# What does a glutaredoxin surface ask of a small binder?

Q: What is the chemical problem at this site?

A: The target is glutaredoxin, from a family of small redox proteins that work with glutathione. The site has two characters. One side is a loop with little charge, where Asn68, Trp69 and Pro70 offer flat and greasy surfaces beside Pro64. The other is studded with charge: Glu80, Glu90 and Glu96 are acidic, but Arg94 sits among them. A binder has to satisfy both at once.

Q: Where does the binder start?

A: It is an 87-residue minibinder. Its helix 1 faces mostly the proline and tryptophan loop, and its helix 2 faces mostly the charged side. Each round changes the best design so far and compares the result with it. Structures and outcomes here are all computed, and none has been measured.

Target sequence: MTTTTLEKIQLQIAENPILLYMKGSPKLPSCGFSAQAVQALSACGERFAYVDILQNPDIRAELPKYANWPTFPQLWVDGELVGGCDIVIEMYQRGELQQLIKETADKYRSQPAEQQ

Starting binder sequence: HPPTPEEEIAIMREESILMVNHIELNLSILERLRREGIKESKGKLRRKLRIIRHNLRKILEYVRISGDEEMLRKYREGKARYERLLQ

Co-folded model of the target and the binder:
């Protein structure tokens, strides 16, 4: 069975309550925008999933059209696009990111993953 | 090699097209919710409005550099709709 790129994206977003699409990884971000976004997200203190779009060229090509969002990074929370680097940093500076991330983590901590 | 000025403008044009789509979808959602009297949580509303404002600003940056008249019209329409939602 062959999974399309769109199906892969939809599954990633559905299965990961806090998901960052980025260039590189949290340990080794490959661009400054991804580095800033992941730093702010990490400072919120909750676990999150990531996809390195440099290692996933199909997702890199398809996600902007699916999301109507042209750039990376992209933060997705509870199935919704929150924004890119500028928005993530703004939310962090105002304390809003921390609140959203904690609320999301609390919501899904009581729900077992549906996967197997 | 870094992109030429012409290549930069072309990239910004493609990005602006996606941003217009995003603005229009979110404005339509918020306008429908208002018309139907459906309340959105304050946090979700704030986040949607923040994204719209951000994308409007980025589109204007492109318009200022390029002189793209079609995109300026889309910007003005989006901005007016956004302002009404703030009322």
């Amino acid at each position: 069975m062959t999974t399309t790129t769109l199906e892969k994206i939809q599954l990633q977003i559905a299965e990961n309550p806090i998901l960052l699409y980025m260039k590189g990884s949290p340990k080794l971000p490959s661009c400054g925008f991804s580095a800033q976004a992941v730093q702010a997200l990490s400072a919120c203190g909750e676990r999150f999933a990531y996809v390195d779009i440099l290692q996933n060229p199909d997702i890199r090509a398809e996600l902007p059209k699916y999301a109507n969002w042209p750039t990376f990074p992209q933060l997705w929370v509870d199935g919704e696009l929150v924004g890119g680097c500028d928005i993530v940093i703004e939310m962090y500076q105002r304390g809003e990111l921390q609140q959203l991330i904690k609320e999301t983590a609390d919501k899904y901590r009581s729900q077992p993953a549906e996967q197997q | 090699h870094p992109p030429t000025p012409e290549e930069e403008i072309a990239i910004m044009r493609e990005e602006s097209i996606l941003m217009v789509n995003h603005i229009e979808l979110n404005l339509s959602i918020l306008e429908r919710l208002r018309r139907e009297g459906i309340k959105e949580s304050k946090g979700k509303l704030r986040r949607k409005l923040r994204i719209i404002r951000h994308n409007l600003r980025k589109i204007l940056e492109y318009v200022r550099i390029s002189g793209d008249e079609e995109m300026l019209r889309k910007y003005r329409e989006g901005k007016a709709r956004y302002e009404r939602l703030l009322q």

## p.Glu15Arg/p.Leu18Tyr

Q: Does the p.Glu15Arg/p.Leu18Tyr variant weaken or strengthen the association of the binder with the target?

A: It is predicted to weaken it, so the starting design stays. Both positions are on helix 1. Arg15 still rests on target Pro70 and adds Thr71, while Tyr18 keeps Leu18's neighbors, Pro64, Asn68 and Pro70. Nearby, though, binder Met19 loses Pro70, Asn21 loses Asn68 and Arg47 loses Met91. Perhaps the bulkier pair disturbs the fit around it; the round cannot say which change matters more.

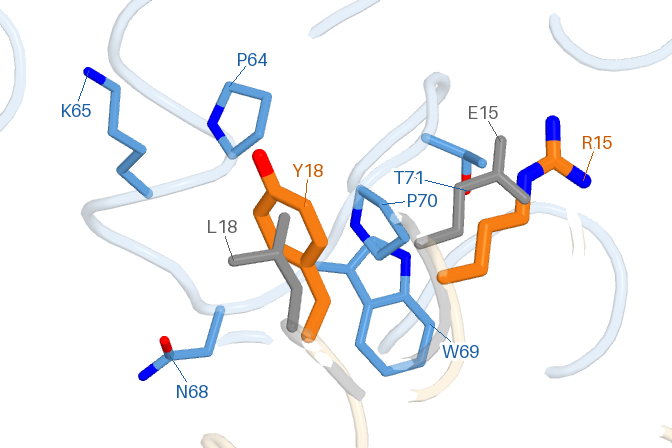
Close-up of p.Glu15Arg/p.Leu18Tyr, old side chains gray and new ones orange, with target residues including Pro64, Asn68 and Pro70 in blue. Dashes in these pictures mark polar contacts in a single prediction; the discussion ignores those that don't recur across predictions.

## p.Lys48Arg/p.Ile65Glu

Q: Should p.Lys48Arg/p.Ile65Glu be avoided?

A: No, the pair is predicted to improve binding, and it becomes the best design so far. Both residues are on helix 2. Lys48 has only a marginal contact with target Glu80, and Arg48 has no lasting one; residue 65 is clear of the target before and after. Binder Ile51 even loses its contact with Ile87. The contacts therefore do not explain the gain.

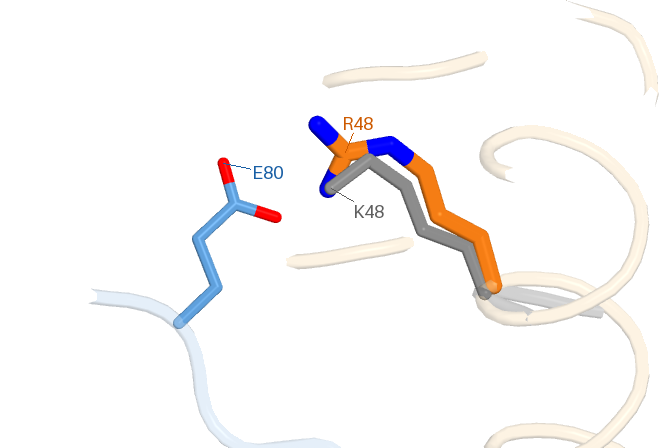
Close-up of p.Lys48Arg with target Glu80.

## p.Glu15Met/p.Ile51Trp

Q: Could p.Glu15Met/p.Ile51Trp weaken the interaction with the target?

A: Yes, it is predicted to weaken it, and the best design so far is kept. Met15 holds the same contact with target Pro70 that Glu15 has. On helix 2, Trp51 still covers target Trp69, reaches Val82 and hydrogen-bonds to its backbone. Binder Arg47 gains a salt bridge with Glu80 but gives up Met91 and Leu100. One possible reading is that the large Trp51 costs its neighbors more than it adds.

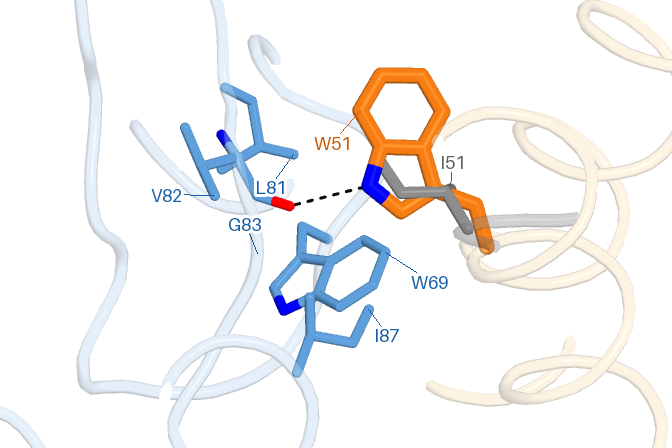
Close-up of p.Ile51Trp with target residues including Trp69, Val82 and Ile87.

## p.Leu18His/p.Arg46Asn

Q: Does the p.Leu18His/p.Arg46Asn variant weaken or strengthen the association of the binder with the target?

A: It is predicted to weaken it greatly, and the change is dropped. Leu18 nestles against target Pro64, Asn68 and Pro70; His18 loses Pro64 and touches Lys65 instead. On helix 2, Arg46 lies against Glu96, which the shorter, neutral Asn46 does not reach. Both replacements plausibly suit their surroundings less well, His18 being more polar and Asn46 uncharged, but their effects are not separated.

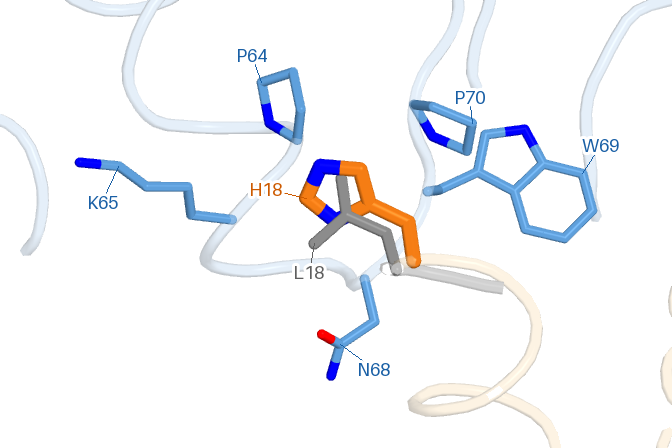
Close-up of p.Leu18His with target residues including Pro64, Lys65, Asn68 and Pro70.

## p.His22Arg

Q: Should p.His22Arg be avoided?

A: No, it is predicted to boost binding by a large margin, and it is carried forward. Position 22 is on helix 1, where His22 lies over target Asn68 and Trp69. Arg22 keeps both contacts, and its side chain adds a hydrogen bond to the backbone of Ala67. As a single change, it earns the credit itself; the likely reason is that added hydrogen bond.

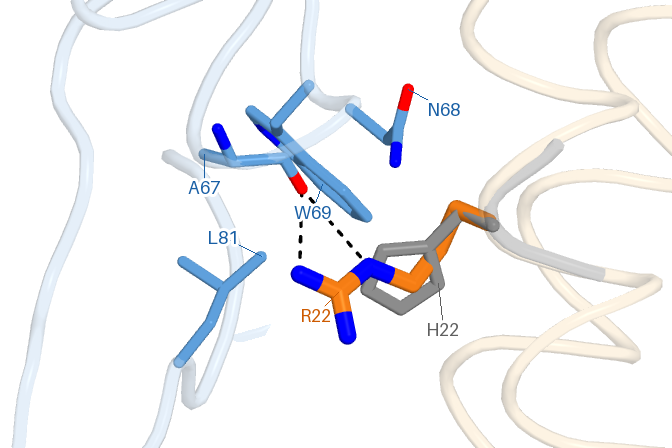
Close-up of p.His22Arg with target Ala67, Asn68, Trp69 and Leu81.

## p.Glu15Tyr/p.Arg46Ala

Q: Could p.Glu15Tyr/p.Arg46Ala weaken the interaction with the target?

A: Yes, a large loss is predicted, and the best design so far stands. Glu15 sits against target Pro70, and Arg46 only grazes Glu96. With both changed, the model cannot settle on a placement for the binder, so there are no new contacts to trust. The old ones are too modest to account for so large a drop, and the pair leaves the cause unresolved.

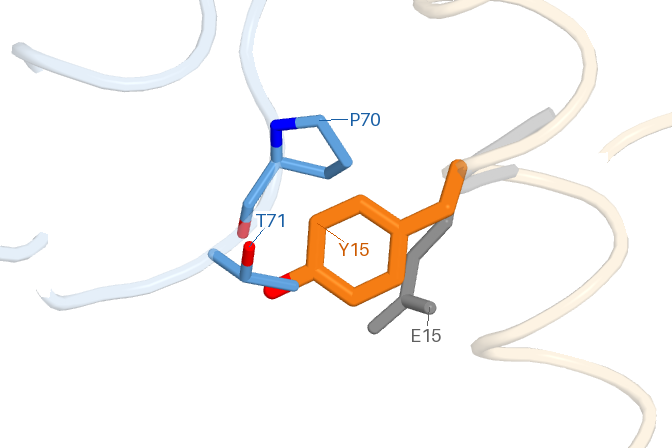
Close-up of p.Glu15Tyr, laid onto the earlier design's pose, with target Pro70 and Thr71.

## p.Arg22Ile

Q: Does the p.Arg22Ile variant weaken or strengthen the association of the binder with the target?

A: It is predicted to weaken it greatly, so Arg22 stays. Arg22 covers target Asn68 and Trp69 and hydrogen-bonds to the backbone of Ala67. The variant has no dependable predicted pose. Ile22 is greasy and its side chain cannot hydrogen-bond, which probably matters here. This is a single change, so the loss belongs to position 22.

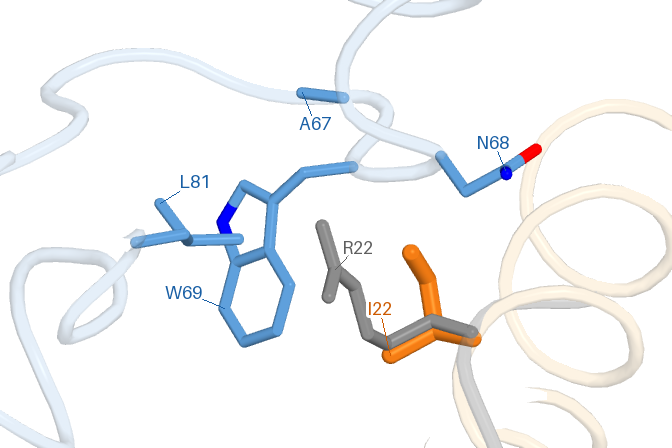
Close-up of p.Arg22Ile, laid onto the earlier design's pose, with target Ala67, Asn68, Trp69 and Leu81.

## p.Arg22Gln/p.Arg50His

Q: Should p.Arg22Gln/p.Arg50His be avoided?

A: Yes, binding is predicted to drop sharply, and neither change is kept. Gln22 looks capable: it still covers target Asn68 and Trp69 and hydrogen-bonds to the backbones of Ala67 and Asn68. On helix 2, Arg50 has salt bridges with Glu90 and Glu96, despite lying near the like-charged Arg94. His50 keeps only a hydrogen bond to Glu90, and binder Arg53 loses its own salt bridge there. Weaker charge pairing may be the cause, though the pair does not prove it.

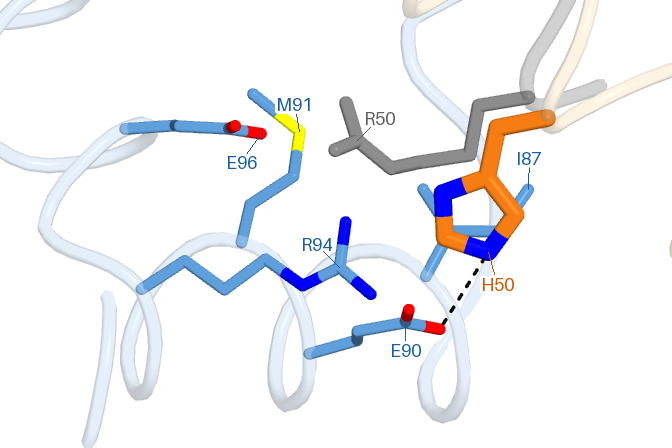
Close-up of p.Arg50His with target Ile87, Glu90, Met91, Arg94 and Glu96.

## p.Leu18Phe/p.Arg46Gln

Q: Could p.Leu18Phe/p.Arg46Gln weaken the interaction with the target?

A: Yes, it is expected to weaken it greatly, and the best design so far is unchanged. Leu18 fits among target Pro64, Asn68 and Pro70, while Arg46 has a slight contact with Glu96. The variant's placement is too uncertain to read. Phe18 is just as greasy but larger, so size may be the difficulty, with the share of Arg46Gln unknown.

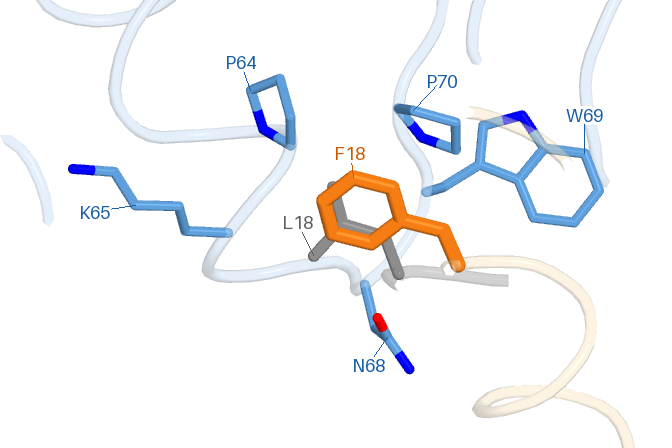
Close-up of p.Leu18Phe with target residues including Pro64, Asn68 and Pro70.

## p.Leu18Tyr/p.Arg57Gln

Q: Does the p.Leu18Tyr/p.Arg57Gln variant weaken or strengthen the association of the binder with the target?

A: It is predicted to weaken it by a large margin, and Leu18 and Arg57 remain. Leu18 has its contacts with target Pro64, Asn68 and Pro70, whereas Arg57, on helix 2, has no steady one. No reliable pose emerges for the variant. The bulk and hydroxyl of Tyr18 may fit this spot poorly, but the second change keeps that from being certain.

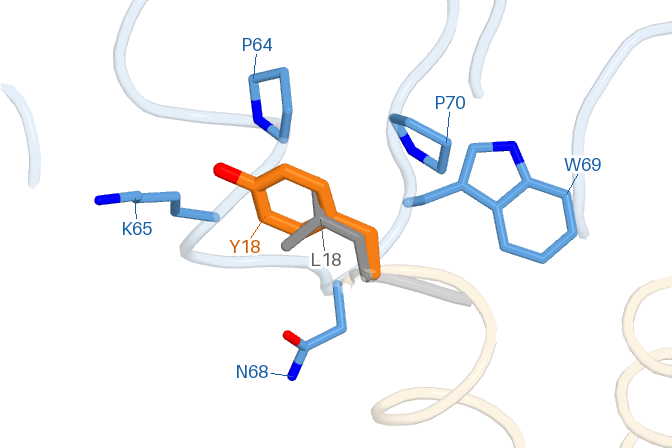
Close-up of p.Leu18Tyr, laid onto the earlier design's pose, with target residues including Pro64, Asn68 and Pro70.

## p.Glu15Asp/p.Arg22Tyr

Q: Should p.Glu15Asp/p.Arg22Tyr be avoided?

A: Yes, binding is predicted to fall steeply, and the pair is set aside. Asp15 keeps the negative charge of Glu15, which touches target Pro70, but is shorter. Tyr22 replaces the Arg22 that hydrogen-bonds to the backbone of Ala67 and covers Asn68 and Trp69. The model finds no trustworthy pose. Losing Arg22's positive charge and reach is a plausible cause, not an isolated one.

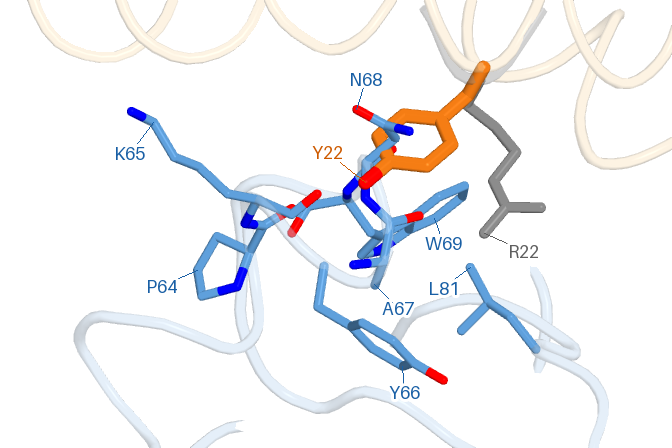
Close-up of p.Arg22Tyr, laid onto the earlier design's pose, with target residues including Ala67, Asn68 and Trp69.

## p.Arg50Tyr/p.Asn55Tyr

Q: Could p.Arg50Tyr/p.Asn55Tyr weaken the interaction with the target?

A: Yes, a severe loss is predicted, and the best design so far holds. Both are on helix 2. Arg50 pairs with target Glu90 and Glu96 and lies on Ile87 and Met91; Asn55 rests on Trp69. The variant's pose is unresolved. Tyr50 cannot form those salt bridges, which likely hurts, but the contribution of Tyr55 is not separable.

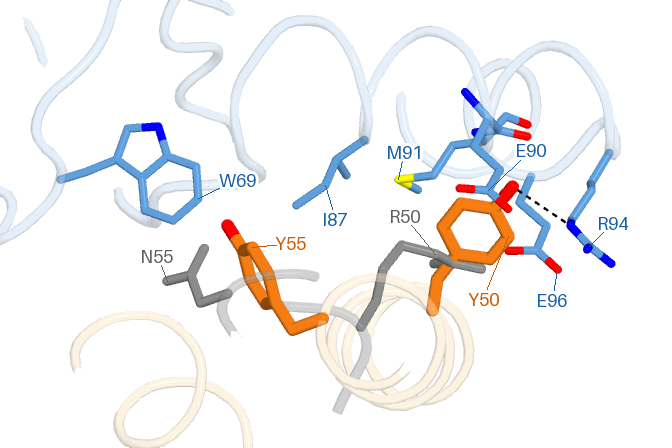
Close-up of p.Arg50Tyr/p.Asn55Tyr with target residues including Trp69, Glu90, Arg94 and Glu96.

## p.Glu24Lys/p.Lys42Arg

Q: Does the p.Glu24Lys/p.Lys42Arg variant weaken or strengthen the association of the binder with the target?

A: It is predicted to weaken it greatly, and both original residues are retained. Glu24 is on helix 1 and Lys42 on helix 2, and neither has a steady contact with the target. The changed binder has no dependable pose. Residue 24 reverses its charge while residue 42 stays positive, but the contacts give no explanation for the loss.

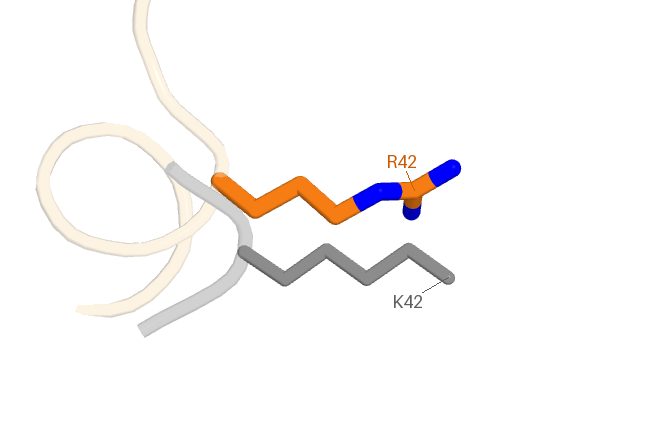
Close-up of p.Lys42Arg, with no target residue near enough to be drawn.

## p.Glu15Tyr/p.Lys44Gln

Q: Should p.Glu15Tyr/p.Lys44Gln be avoided?

A: Yes, binding is predicted to drop heavily, and the change is not adopted. Glu15 touches target Pro70, and Lys44, on helix 2, forms a salt bridge with Glu80. No firm pose is predicted for the variant. Gln44 is neutral and cannot maintain that salt bridge, which may contribute; Tyr15 may as well.

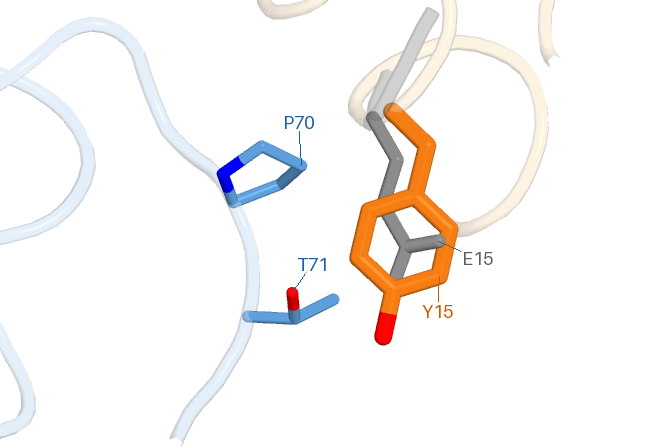
Close-up of p.Glu15Tyr, laid onto the earlier design's pose, with target Pro70 and Thr71.

## p.Glu15Phe

Q: Could p.Glu15Phe weaken the interaction with the target?

A: Yes, it is predicted to weaken it greatly, so Glu15 stays. This change stands alone, which ties the loss to position 15. Glu15's one contact is with target Pro70, a residue that aromatic side chains often suit, yet the model loses confidence in the pose. Phe15 gives up a negative charge and adds greasy bulk, but the contacts do not show why that costs so much.

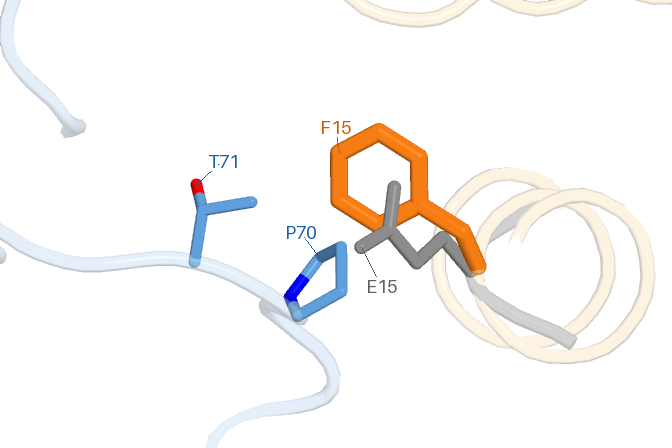
Close-up of p.Glu15Phe, laid onto the earlier design's pose, with target Pro70 and Thr71.

## p.Glu8Arg/p.Leu33Lys

Q: Does the p.Glu8Arg/p.Leu33Lys variant weaken or strengthen the association of the binder with the target?

A: It is predicted to strengthen it, and it becomes the new best design. Both positions are on helix 1, and neither touches the target before or after. Elsewhere, binder Arg22 gains contact with target Leu81, Arg48 forms a salt bridge with Glu80, and Arg50 packs against Glu90. Any influence of the two changes must be indirect, and how it arises is not clear.

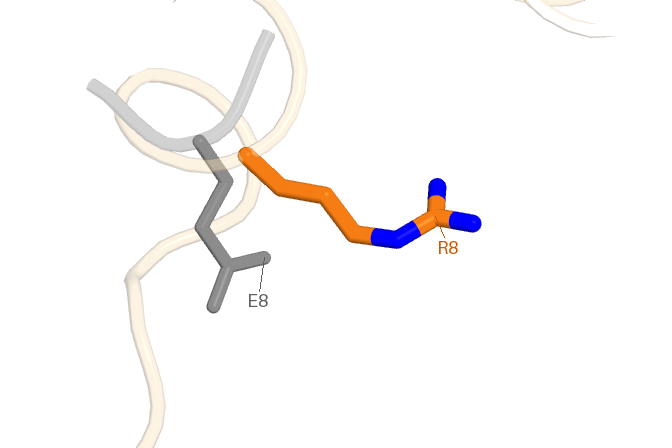
Close-up of p.Glu8Arg, with no target residue near enough to be drawn.

## The final design

Q: Which design comes out best?

A: The last one, which carries p.Glu8Arg/p.His22Arg/p.Leu33Lys/p.Lys48Arg/p.Ile65Glu. It is predicted to bind far better than the starting design, with a confident modelled interface.

Final binder sequence: HPPTPEERIAIMREESILMVNRIELNLSILERKRREGIKESKGKLRRRLRIIRHNLRKILEYVRESGDEEMLRKYREGKARYERLLQ

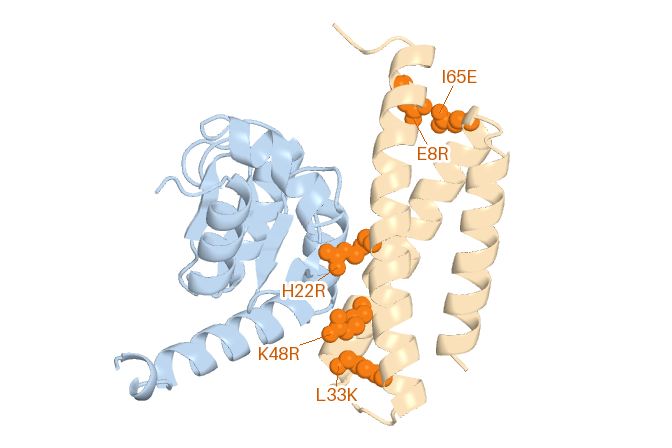
The whole final complex, target pale blue and binder pale orange, with the side chains that differ from the start as orange spheres.

## What this target wants from a binder

Q: What do the predictions favor on helix 1?

A: They favor Arg at position 22, long enough to cover target Asn68 and Trp69 and hydrogen-bond to the backbone of Ala67. His22 and Ile22 each compare poorly with it in single changes; Gln22 and Tyr22 fail only in company. At position 18 they favor compact, greasy Leu against Pro64, Asn68 and Pro70. Tyr, His and Phe all do worse there, always alongside another change. Position 15 favors Glu: Phe fails alone, and Arg, Met, Tyr and Asp fail in pairs, for reasons the contacts leave open.

Q: And on helix 2?

A: Positive charge facing the target's acids is favored: Arg50 toward Glu90 and Glu96, Arg53 toward Glu90, and Lys44 and Arg48 toward Glu80. Neutral or weakly charged replacements at 44 and 50 do badly, though never tested alone. Ile51, His54 and Asn55 cover Trp69, while Arg47 lies on Met91 and Leu100; Trp51 and Tyr55 appear only in losing pairs.

Q: What should a designer avoid?

A: The predictions advise against replacing Arg22 or adding bulk at 15 and 18, and against giving up the positive charges that face the acids. They also warn that residues away from the interface are not automatically safe to change: some such pairs help, and another is costly.